# Nanobody substitutions against a DUF3261 protein

The target is a DUF3261 domain-containing protein from Gammaproteobacteria.

Target sequence: MGEVFMKKMHLILLLLWLAGCQSLTPPPQATVNLGDNIQWRLPALDWVKAPNQRTQQVVAWHGDSRWQLVGELGFDREAMTLTALSGFGTFLFQARFDGQAITVQRSALLPQKADPAHLLADLLLCLMPQQSLEKSLAGEGVEVIDGDATREIVKGGKVIAIIAHQAKGFRFEQQQLGYGFEVTYE

Starting nanobody, numbered sequentially along the chain: QVQLVESGGGLVQTGDSLRLSCAASGRTSSIAAMGWFRQAPGKERELVAAIDWTFGDTYYADFAKGRFTISRDNAKNMLYLRMSSLKPEDTAVYYCAASTRPRGGRSESDYKYWGQGTQVTVSS

The predicted pose of the binder on its target:
């Protein structure tokens, strides 16, 4: 009676220790939903050949809602950081992807439904080389089709997103989730 | 094509409060910022206050700080200016203005659409 009870108690204590150790595992790889059951695990930034920094005007929409902001985008092989300001220069958010996780700092001015992490991921769809992007999405059955002035993100013949190049920027349209944005470089 | 109509002006006494309203109509989805300007006789038109239409952050001219409050109601496409502790030097025509530029909003030249103005007169 007592010997069996003591052994079960030690096993229970051992299992509690193992559960605690597992709670200290590294954070999971950043993942965003692109619609149509596509869960995109964001790839590391080793496709970046040289540091880049730009100021860009962003006009975003979802249904009848429309947002205008100024984005300071910087990226290298270590991180991609988007800092967003209102047209008056007031801080709205900062989103940083370090190749594994996205962290977001947001102001009270930013609507709760706004998703800076998703915007950062959509910028990766626009900026990554075709081969690197398609490889990162191959497990989801997604193809990346680059034309002369367009990029299409396609699954099973269905267009998920369209990127249209413009003289001083690009336009992104998410066909499944029903939103888009336009970037104009400064 | 944005149309702006001001209301709420009038004759008041020193120390009074007054609320101006501006109704926006037309292609209001293109509005990035709205502002109130004023022009006293013989003076240049000057910014009173501005508000970012999306995020609601504000800018005030120095003479307006602490006495005037700009606000908006996006659902009704309404802009407001609450003026308190009015002085004779606040006597002017007050204009509602809208900007479609992605940034700016401190200068008259940033504003594309204008109302016809409403007179505010503050007596001694």
């Amino acid at each position: 009676m007592g010997e069996v009870f003591m052994k079960k108690m030690h096993l229970i204590l051992l299992l509690l220790w193992l559960a605690g150790c597992q709670s200290l595992t590294p954070p999971p790889q950043a993942t965003v939903n692109l619609g149509d059951n596509i869960q995109w695990r964001l790839p590391a930034l080793d496709w970046v050949k040289a540091p880049n920094q730009r100021t860009q005007q962003v006009v975003a929409w979802h249904g009848d809602s429309r947002w205008q902001l100024v984005g300071e985008l910087g990226f290298d092989r270590e991180a991609m950081t988007l800092t967003a300001l209102s047209g008056f220069g007031t801080f709205l958010f900062q989103a940083r992807f370090d190749g594994q996780a996205i962290t977001v700092q947001r102001s009270a001015l930013l609507p709760q439904k706004a998703d800076p992490a998703h915007l950062l991921a959509d910028l990766l769809l626009c900026l990554m080389p075709q081969q690197s992007l398609e490889k990162s999405l191959a497990g989801e059955g997604v193809e990346v089709i680059d034309g002369d002035a367009t990029r299409e993100i396609v699954k099973g013949g269905k267009v998920i997103a369209i990127i249209a190049h413009q003289a001083k920027g690009f336009r992104f349209e998410q066909q499944q989730l029903g939103y888009g944005f336009e970037v104009t470089y400064e | 094509q944005v149309q702006l109509v001001e209301s709420g002006g009038g004759l008041v006494q020193t120390g009074d409060s007054l609320r101006l309203s501006c109704a926006a109509s037309g292609r209001t989805s293109s509005i990035a910022a709205m502002g109130w300007f004023r022009q006293a006789p013989g003076k240049e038109r000057e910014l009173v206050a501005a508000i970012d239409w999306t995020f609601g952050d504000t800018y005030y001219a120095d003479f307006a700080k602490g006495r005037f409050t700009i606000s908006r109601d996006n659902a009704k496409n309404m802009l407001y200016l609450r003026m308190s502790s009015l002085k004779p030097e606040d006597t002017a025509v007050y204009y509602c203005a809208a900007s479609t530029r992605p940034r700016g909003g401190r200068s008259e030249s940033d504003y594309k659409y204008w109302g016809q103005g409403t007179q505010v007169t503050v007596s001694s």

All structures and binding effects described here are computed predictions, not measurements.

## CDR2 and CDR3 near target Phe88 and Gln68

What happens when the binder takes Ala50Tyr and Arg101Tyr together?

Prediction: The pair is predicted to be strongly damaging. Originally, Ala50 rests against target Phe88, while Arg101 only grazes target Gln68. The variant cannot be placed reliably on the target, so its contacts are unknown. Tyrosine may be too large for position 50, but neither substitution can be blamed alone. The starting sequence remains the working design.

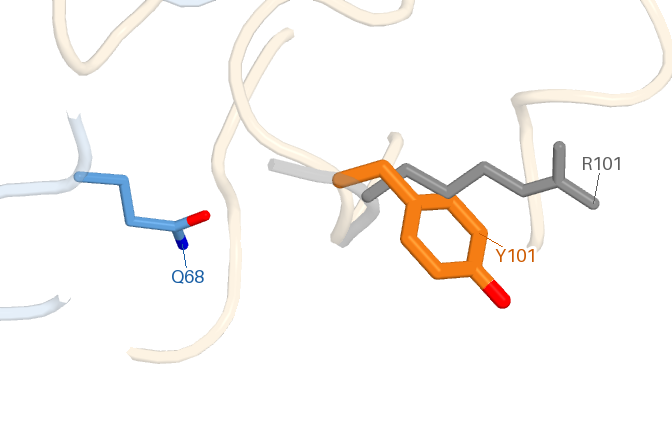
Arg101Tyr near target Gln68, overlaid on the starting pose, with the old side chain gray, the new one orange and target residues blue. Throughout, dashed lines are the polar contacts of just the one model drawn; only those that persist from model to model count as bonds in the text.

How does the binder fare with Ile51Phe and Tyr59Ile?

Prediction: This variant is expected to be severely damaging and is dropped. Tyr59 lies against target Phe88 in the working design, and Ile51 hardly reaches it. No dependable binding arrangement emerges afterward. Losing an aromatic partner for that ring could matter, as could the added bulk at position 51.

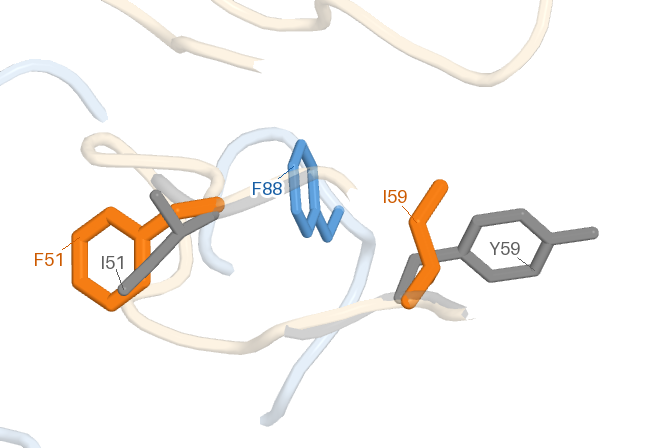
Tyr59Ile and Ile51Phe overlaid on the starting pose beside target Phe88.

What does Pro102Thr do in the binder's CDR3?

Prediction: It is predicted to be advantageous, and the variant becomes the working design. Proline packs against target Gln57. Threonine keeps that contact, adds packing with target Gln68 and Leu69, and hydrogen-bonds to Gln68. A branched side chain on a less constrained backbone plausibly fits these target strands better.

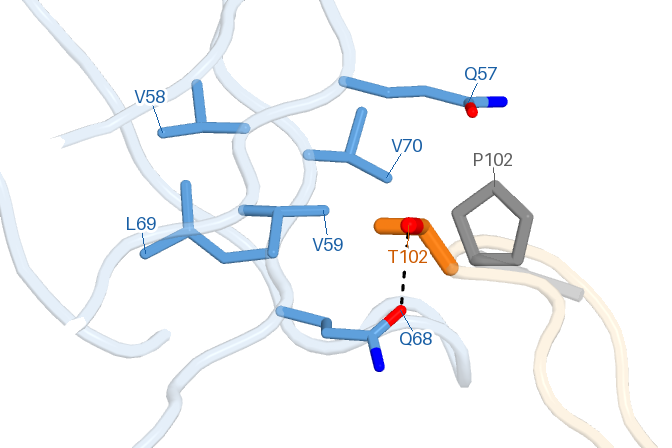
Pro102Thr among target Gln57, Gln68, Leu69 and their neighbours.

What follows from Gly105Leu, further along the same loop?

Prediction: The modelled effect is strongly damaging, so glycine stays. Gly105 only brushes target Phe88, whereas leucine packs against target Gly87 and Phe88, and binder Arg103 also gains contact with Gly87. However, binder Ala33 and Asp57 lose their packing on Phe88, and binder Gly104 loses its backbone hydrogen bond to Gly87. The new bulk seems to unsettle the fit around this target loop.

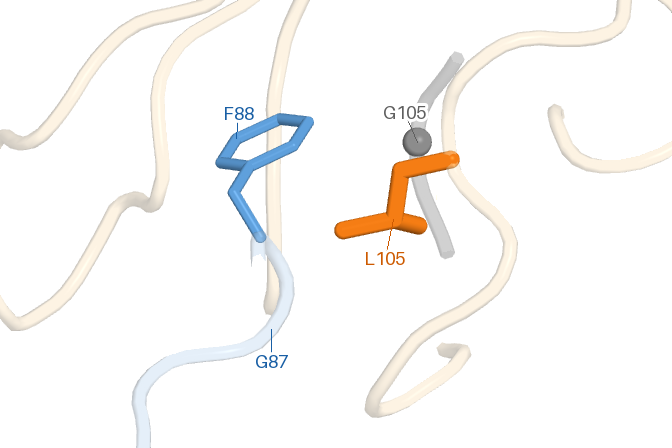
Gly105Leu beside target Gly87 and Phe88.

## The target's Ser86–Thr90 loop and Gln68 strand

What is the effect of combining Asp57Glu and Thr102Val in the binder?

Prediction: The combination is predicted to be damaging and is not kept. Like aspartate, Glu57 hydrogen-bonds to target Ser86 and Thr90 and packs against Phe88 and Thr90, but it loses contact with target Leu109. Val102 retains threonine's packing without its hydrogen bond to target Gln68, while binder Thr54 gains a bond to that residue's backbone. This variant alone cannot separate the substitutions.

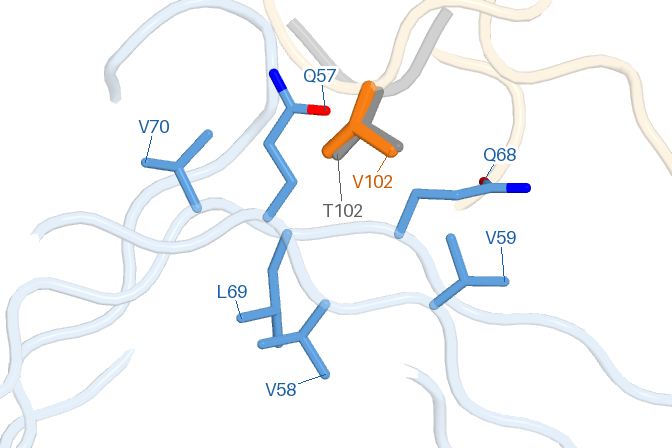
Thr102Val with target Gln57, Gln68, Leu69 and nearby strand residues.

And what does Asp57Glu do by itself?

Prediction: It too is computed to be damaging, so Asp57 stays. Glutamate here keeps all of aspartate's target partners, and binder Thr54 again bonds to the backbone of target Gln68, but binder Ala33 loses its packing on target Phe88. The extra methylene may shift the fit around the loop, and could account for the preceding result too.

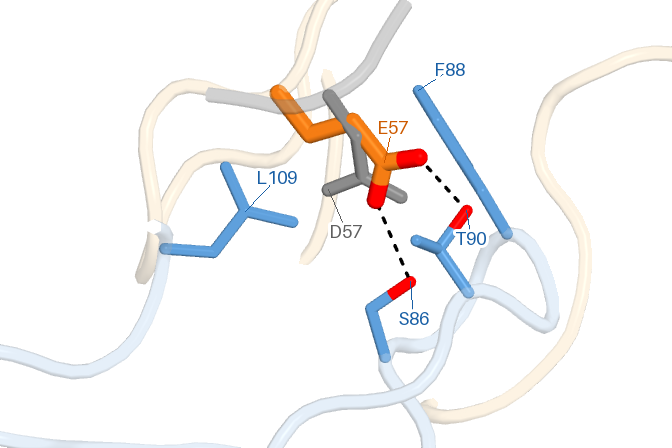
Asp57Glu with target Ser86, Phe88, Thr90 and Leu109.

How does Ala32Ser in CDR1 affect the binder?

Prediction: It is predicted to be tolerated, with no clear change. Alanine and serine both merely skim target Gln68, so the added hydroxyl appears to find no useful partner. The working design keeps alanine.

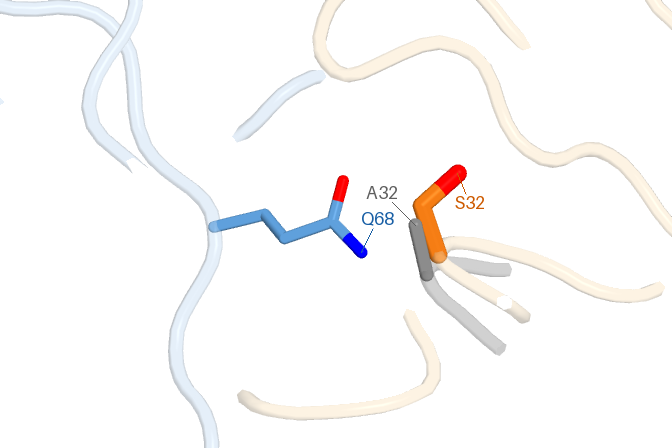
Ala32Ser near target Gln68.

What happens with Asp57Asn in the binder?

Prediction: This substitution is expected to be strongly damaging and is set aside. Asparagine preserves the hydrogen bonds to target Ser86 and Thr90 and the contact with Leu109, but no longer packs against Phe88 or Thr90. Binder Phe55 also loses contact with target Ser86. Taken with the glutamate result, this suggests that both aspartate's length and its carboxylate matter.

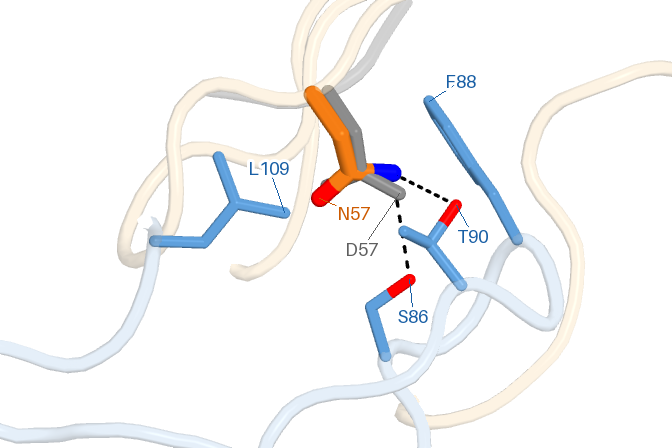
Asp57Asn with target Ser86, Phe88, Thr90 and Leu109.

What comes of pairing Ala32Tyr with Thr54Ile in the binder?

Prediction: The pair is predicted to be damaging, and neither is retained. Tyr32 reaches much further than alanine, packing against target Val59, Arg66 and Gln68, and its backbone bonds to Gln68. Ile54 keeps threonine's contact with target Trp67 and adds Gln68. New hydrogen bonds also link the binder's Ile31 backbone to target Arg66, and binder Asp52 to target Gln68.

Meanwhile, binder Thr102 swaps packing for a hydrogen bond at target Gln57, and loses its bond to Gln68 and its packing on Leu69. That disturbance may outweigh the added contacts.

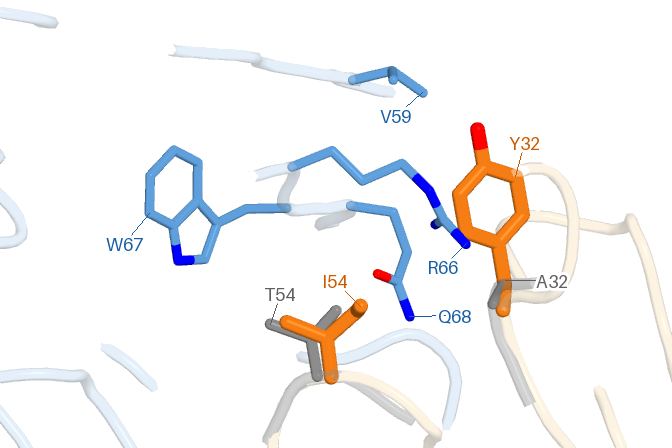
Thr54Ile and Ala32Tyr with target Val59, Arg66, Trp67 and Gln68.

## CDR3 and CDR2 across the target's strands and loop

How does the binder respond to Arg103His?

Prediction: The computed effect is severely damaging, and arginine stays. Arg103 lies against target Val70 and forms a salt bridge with target Glu186. Histidine makes only glancing contact with target Gln57, Val70 and Gly87. Being shorter and mostly uncharged, it probably cannot replace either arginine's reach or its charge pairing.

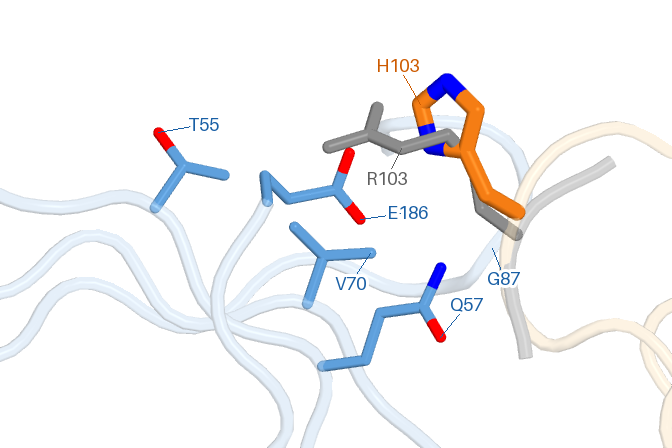
Arg103His with target Gln57, Val70, Gly87 and Glu186.

What do the binder substitutions Ala50Tyr and Gly104His do together?

Prediction: They are predicted to be strongly damaging and are discarded. Tyr50 contacts target Phe88 as alanine does, and His104 keeps glycine's backbone bond to target Gly87 while adding packing there. Yet binder Tyr59 loses its contact with Phe88, and binder Arg106 loses a hydrogen bond to that residue's backbone. Crowding is a plausible cause. Both variants containing Tyr50 fare badly, though neither isolates it.

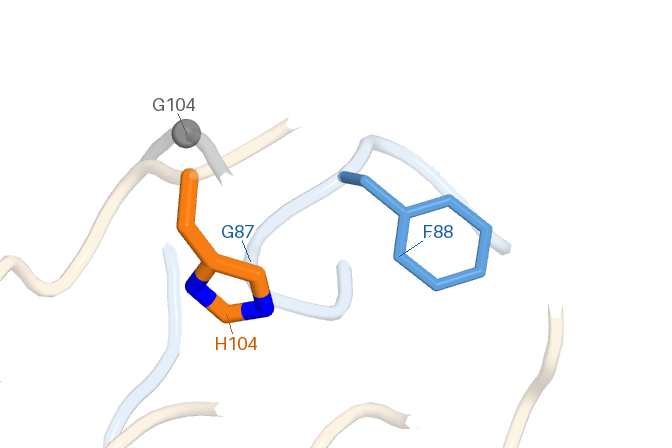
Gly104His beside target Gly87 and Phe88.

What if the binder takes Thr54Ser along with Thr102Val?

Prediction: This variant is predicted to be advantageous and becomes the working design. Ser54 keeps the contact with target Trp67 and adds a hydrogen bond to the backbone of target Gln68. Val102 gives up threonine's bond to Gln68 but still packs against target Gln57, Gln68 and Leu69. The backbone of binder Ile31 also gains a bond to Gln68.

A smaller hydroxyl-bearing residue and a nonpolar branched one may together settle better against this strand. Neither earns the credit alone, and the bond from position 54 is no guarantee, since the Glu57 variants also have it.

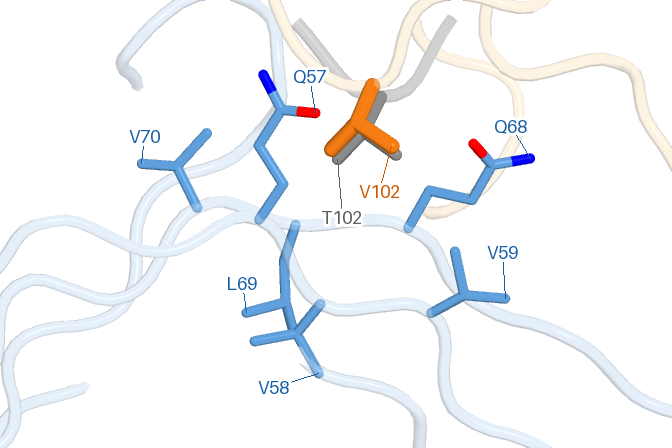
Thr102Val facing target Gln57, Gln68, Leu69 and adjacent residues.

## Around target Arg66 and Phe88

What does Ser29Gln change in the binder's CDR1?

Prediction: It is expected to be tolerated, leaving binding much the same. In the working design, Ser29 only grazes target Arg66 and Gln68. The longer glutamine packs against Arg66, but this contact apparently adds little, and serine stays.

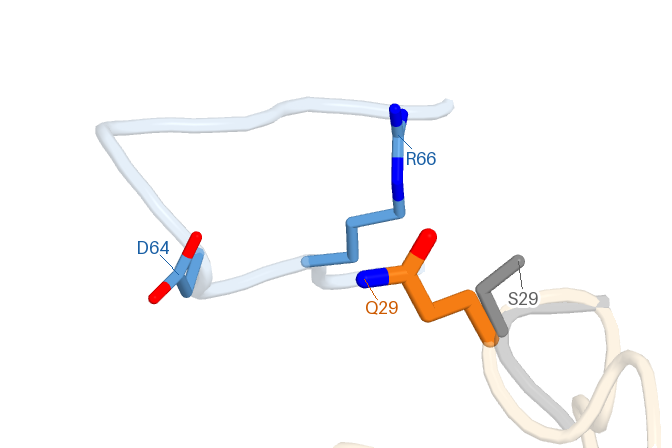
Ser29Gln near target Asp64 and Arg66.

How does Arg106Asn in the binder's CDR3 fare?

Prediction: The substitution is predicted to be tolerated, with no gain, and is not adopted. Arg106 now only brushes target Phe88, and asparagine has no consistent contact with the target. Unlike binder Arg103, this arginine seems to contribute little.

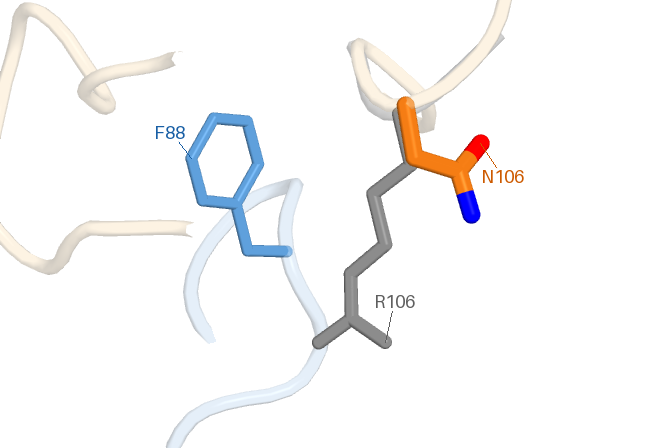
Arg106Asn near target Phe88.

What results from Asp52Asn and Gly105Ser in the binder?

Prediction: Together they are modelled as tolerated, and the working design is unchanged. Asn52 still packs against target Phe88 but lacks aspartate's hydrogen bond to the backbone of target Gly87. Ser105 packs against Phe88, which glycine scarcely reaches, while binder Tyr59 loses its contact there. Gains and losses may cancel, and position 105 appears to accept serine more readily than leucine, at least in this pairing.

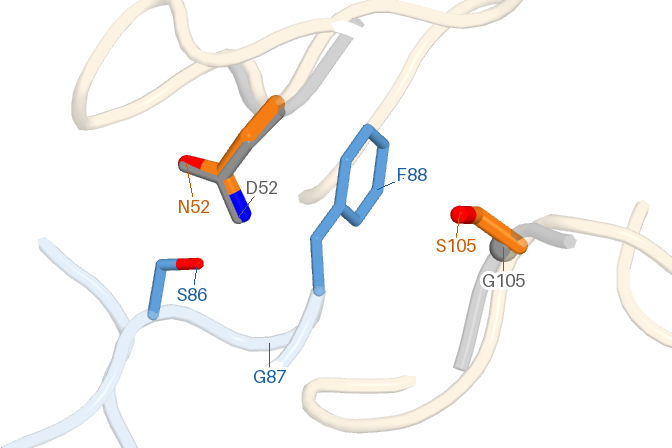
Asp52Asn and Gly105Ser with target Ser86, Gly87 and Phe88.

What is the effect of Ser29Asn in the binder?

Prediction: It is predicted to be tolerated, making no real difference, so serine is kept. Like glutamine, asparagine turns a faint contact with target Arg66 into packing, again suggesting that this contact is worth little.

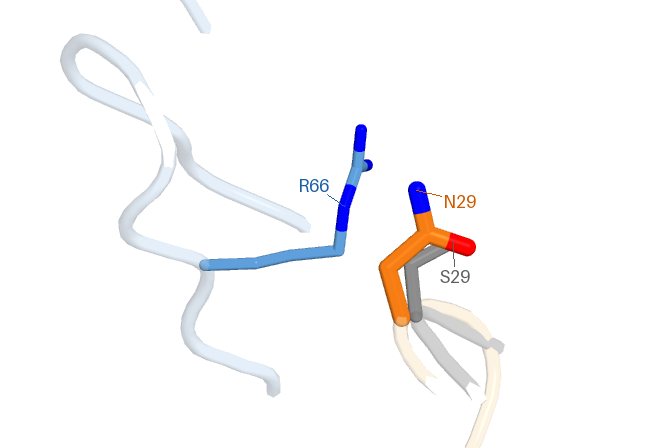
Ser29Asn beside target Arg66.

## The whole interface

The best design overall carries Thr54Ser and Pro102Val relative to the start. It is predicted to be far better than the starting nanobody, and its interface is modelled with confidence.

Final sequence: QVQLVESGGGLVQTGDSLRLSCAASGRTSSIAAMGWFRQAPGKERELVAAIDWSFGDTYYADFAKGRFTISRDNAKNMLYLRMSSLKPEDTAVYYCAASTRVRGGRSESDYKYWGQGTQVTVSS

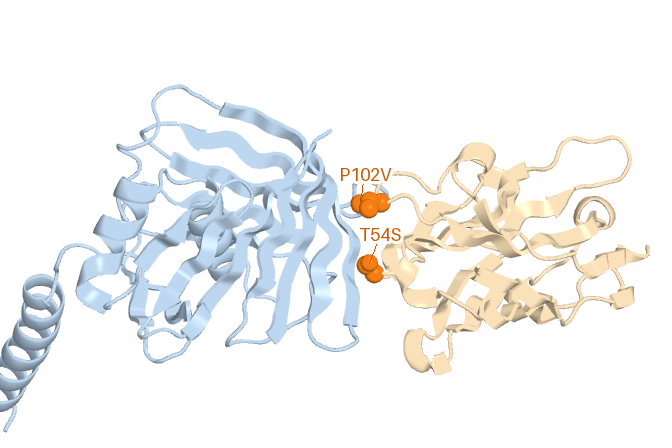
The final complex, with the target pale blue, the binder pale orange and the side chains from Thr54Ser and Pro102Val as orange spheres.

The predictions favor a binder that surrounds target Phe88 with Ala33, Ala50, Asp52, Asp57 and Tyr59, mostly compact side chains with an aromatic partner. Binder position 57 prefers aspartate, bonded to target Ser86 and Thr90, over glutamate or asparagine. Binder Gly104 holds the same loop through a backbone bond to target Gly87.

Along the target's strands, they favor a long, positive Arg103 that reaches target Val70 and Glu186, and a small, branched residue at binder position 102, best as valine paired with the small, polar Ser54. The backbones of binder Ser30 and Ile31 bond to target Gln68. Binder Phe55 lies on a largely hydrophobic patch including target Trp67, Leu69, Leu92 and Pro111, although no variant tests it.

Binder positions 29 and 106 appear permissive. The predictions argue against histidine at 103 and leucine at 105 and, less certainly because the substitutions come in pairs, against replacing Tyr59 or adding bulk at 32, 50, 51, 54 or 104. On this target, extra contacts seem to help only when the existing fit survives.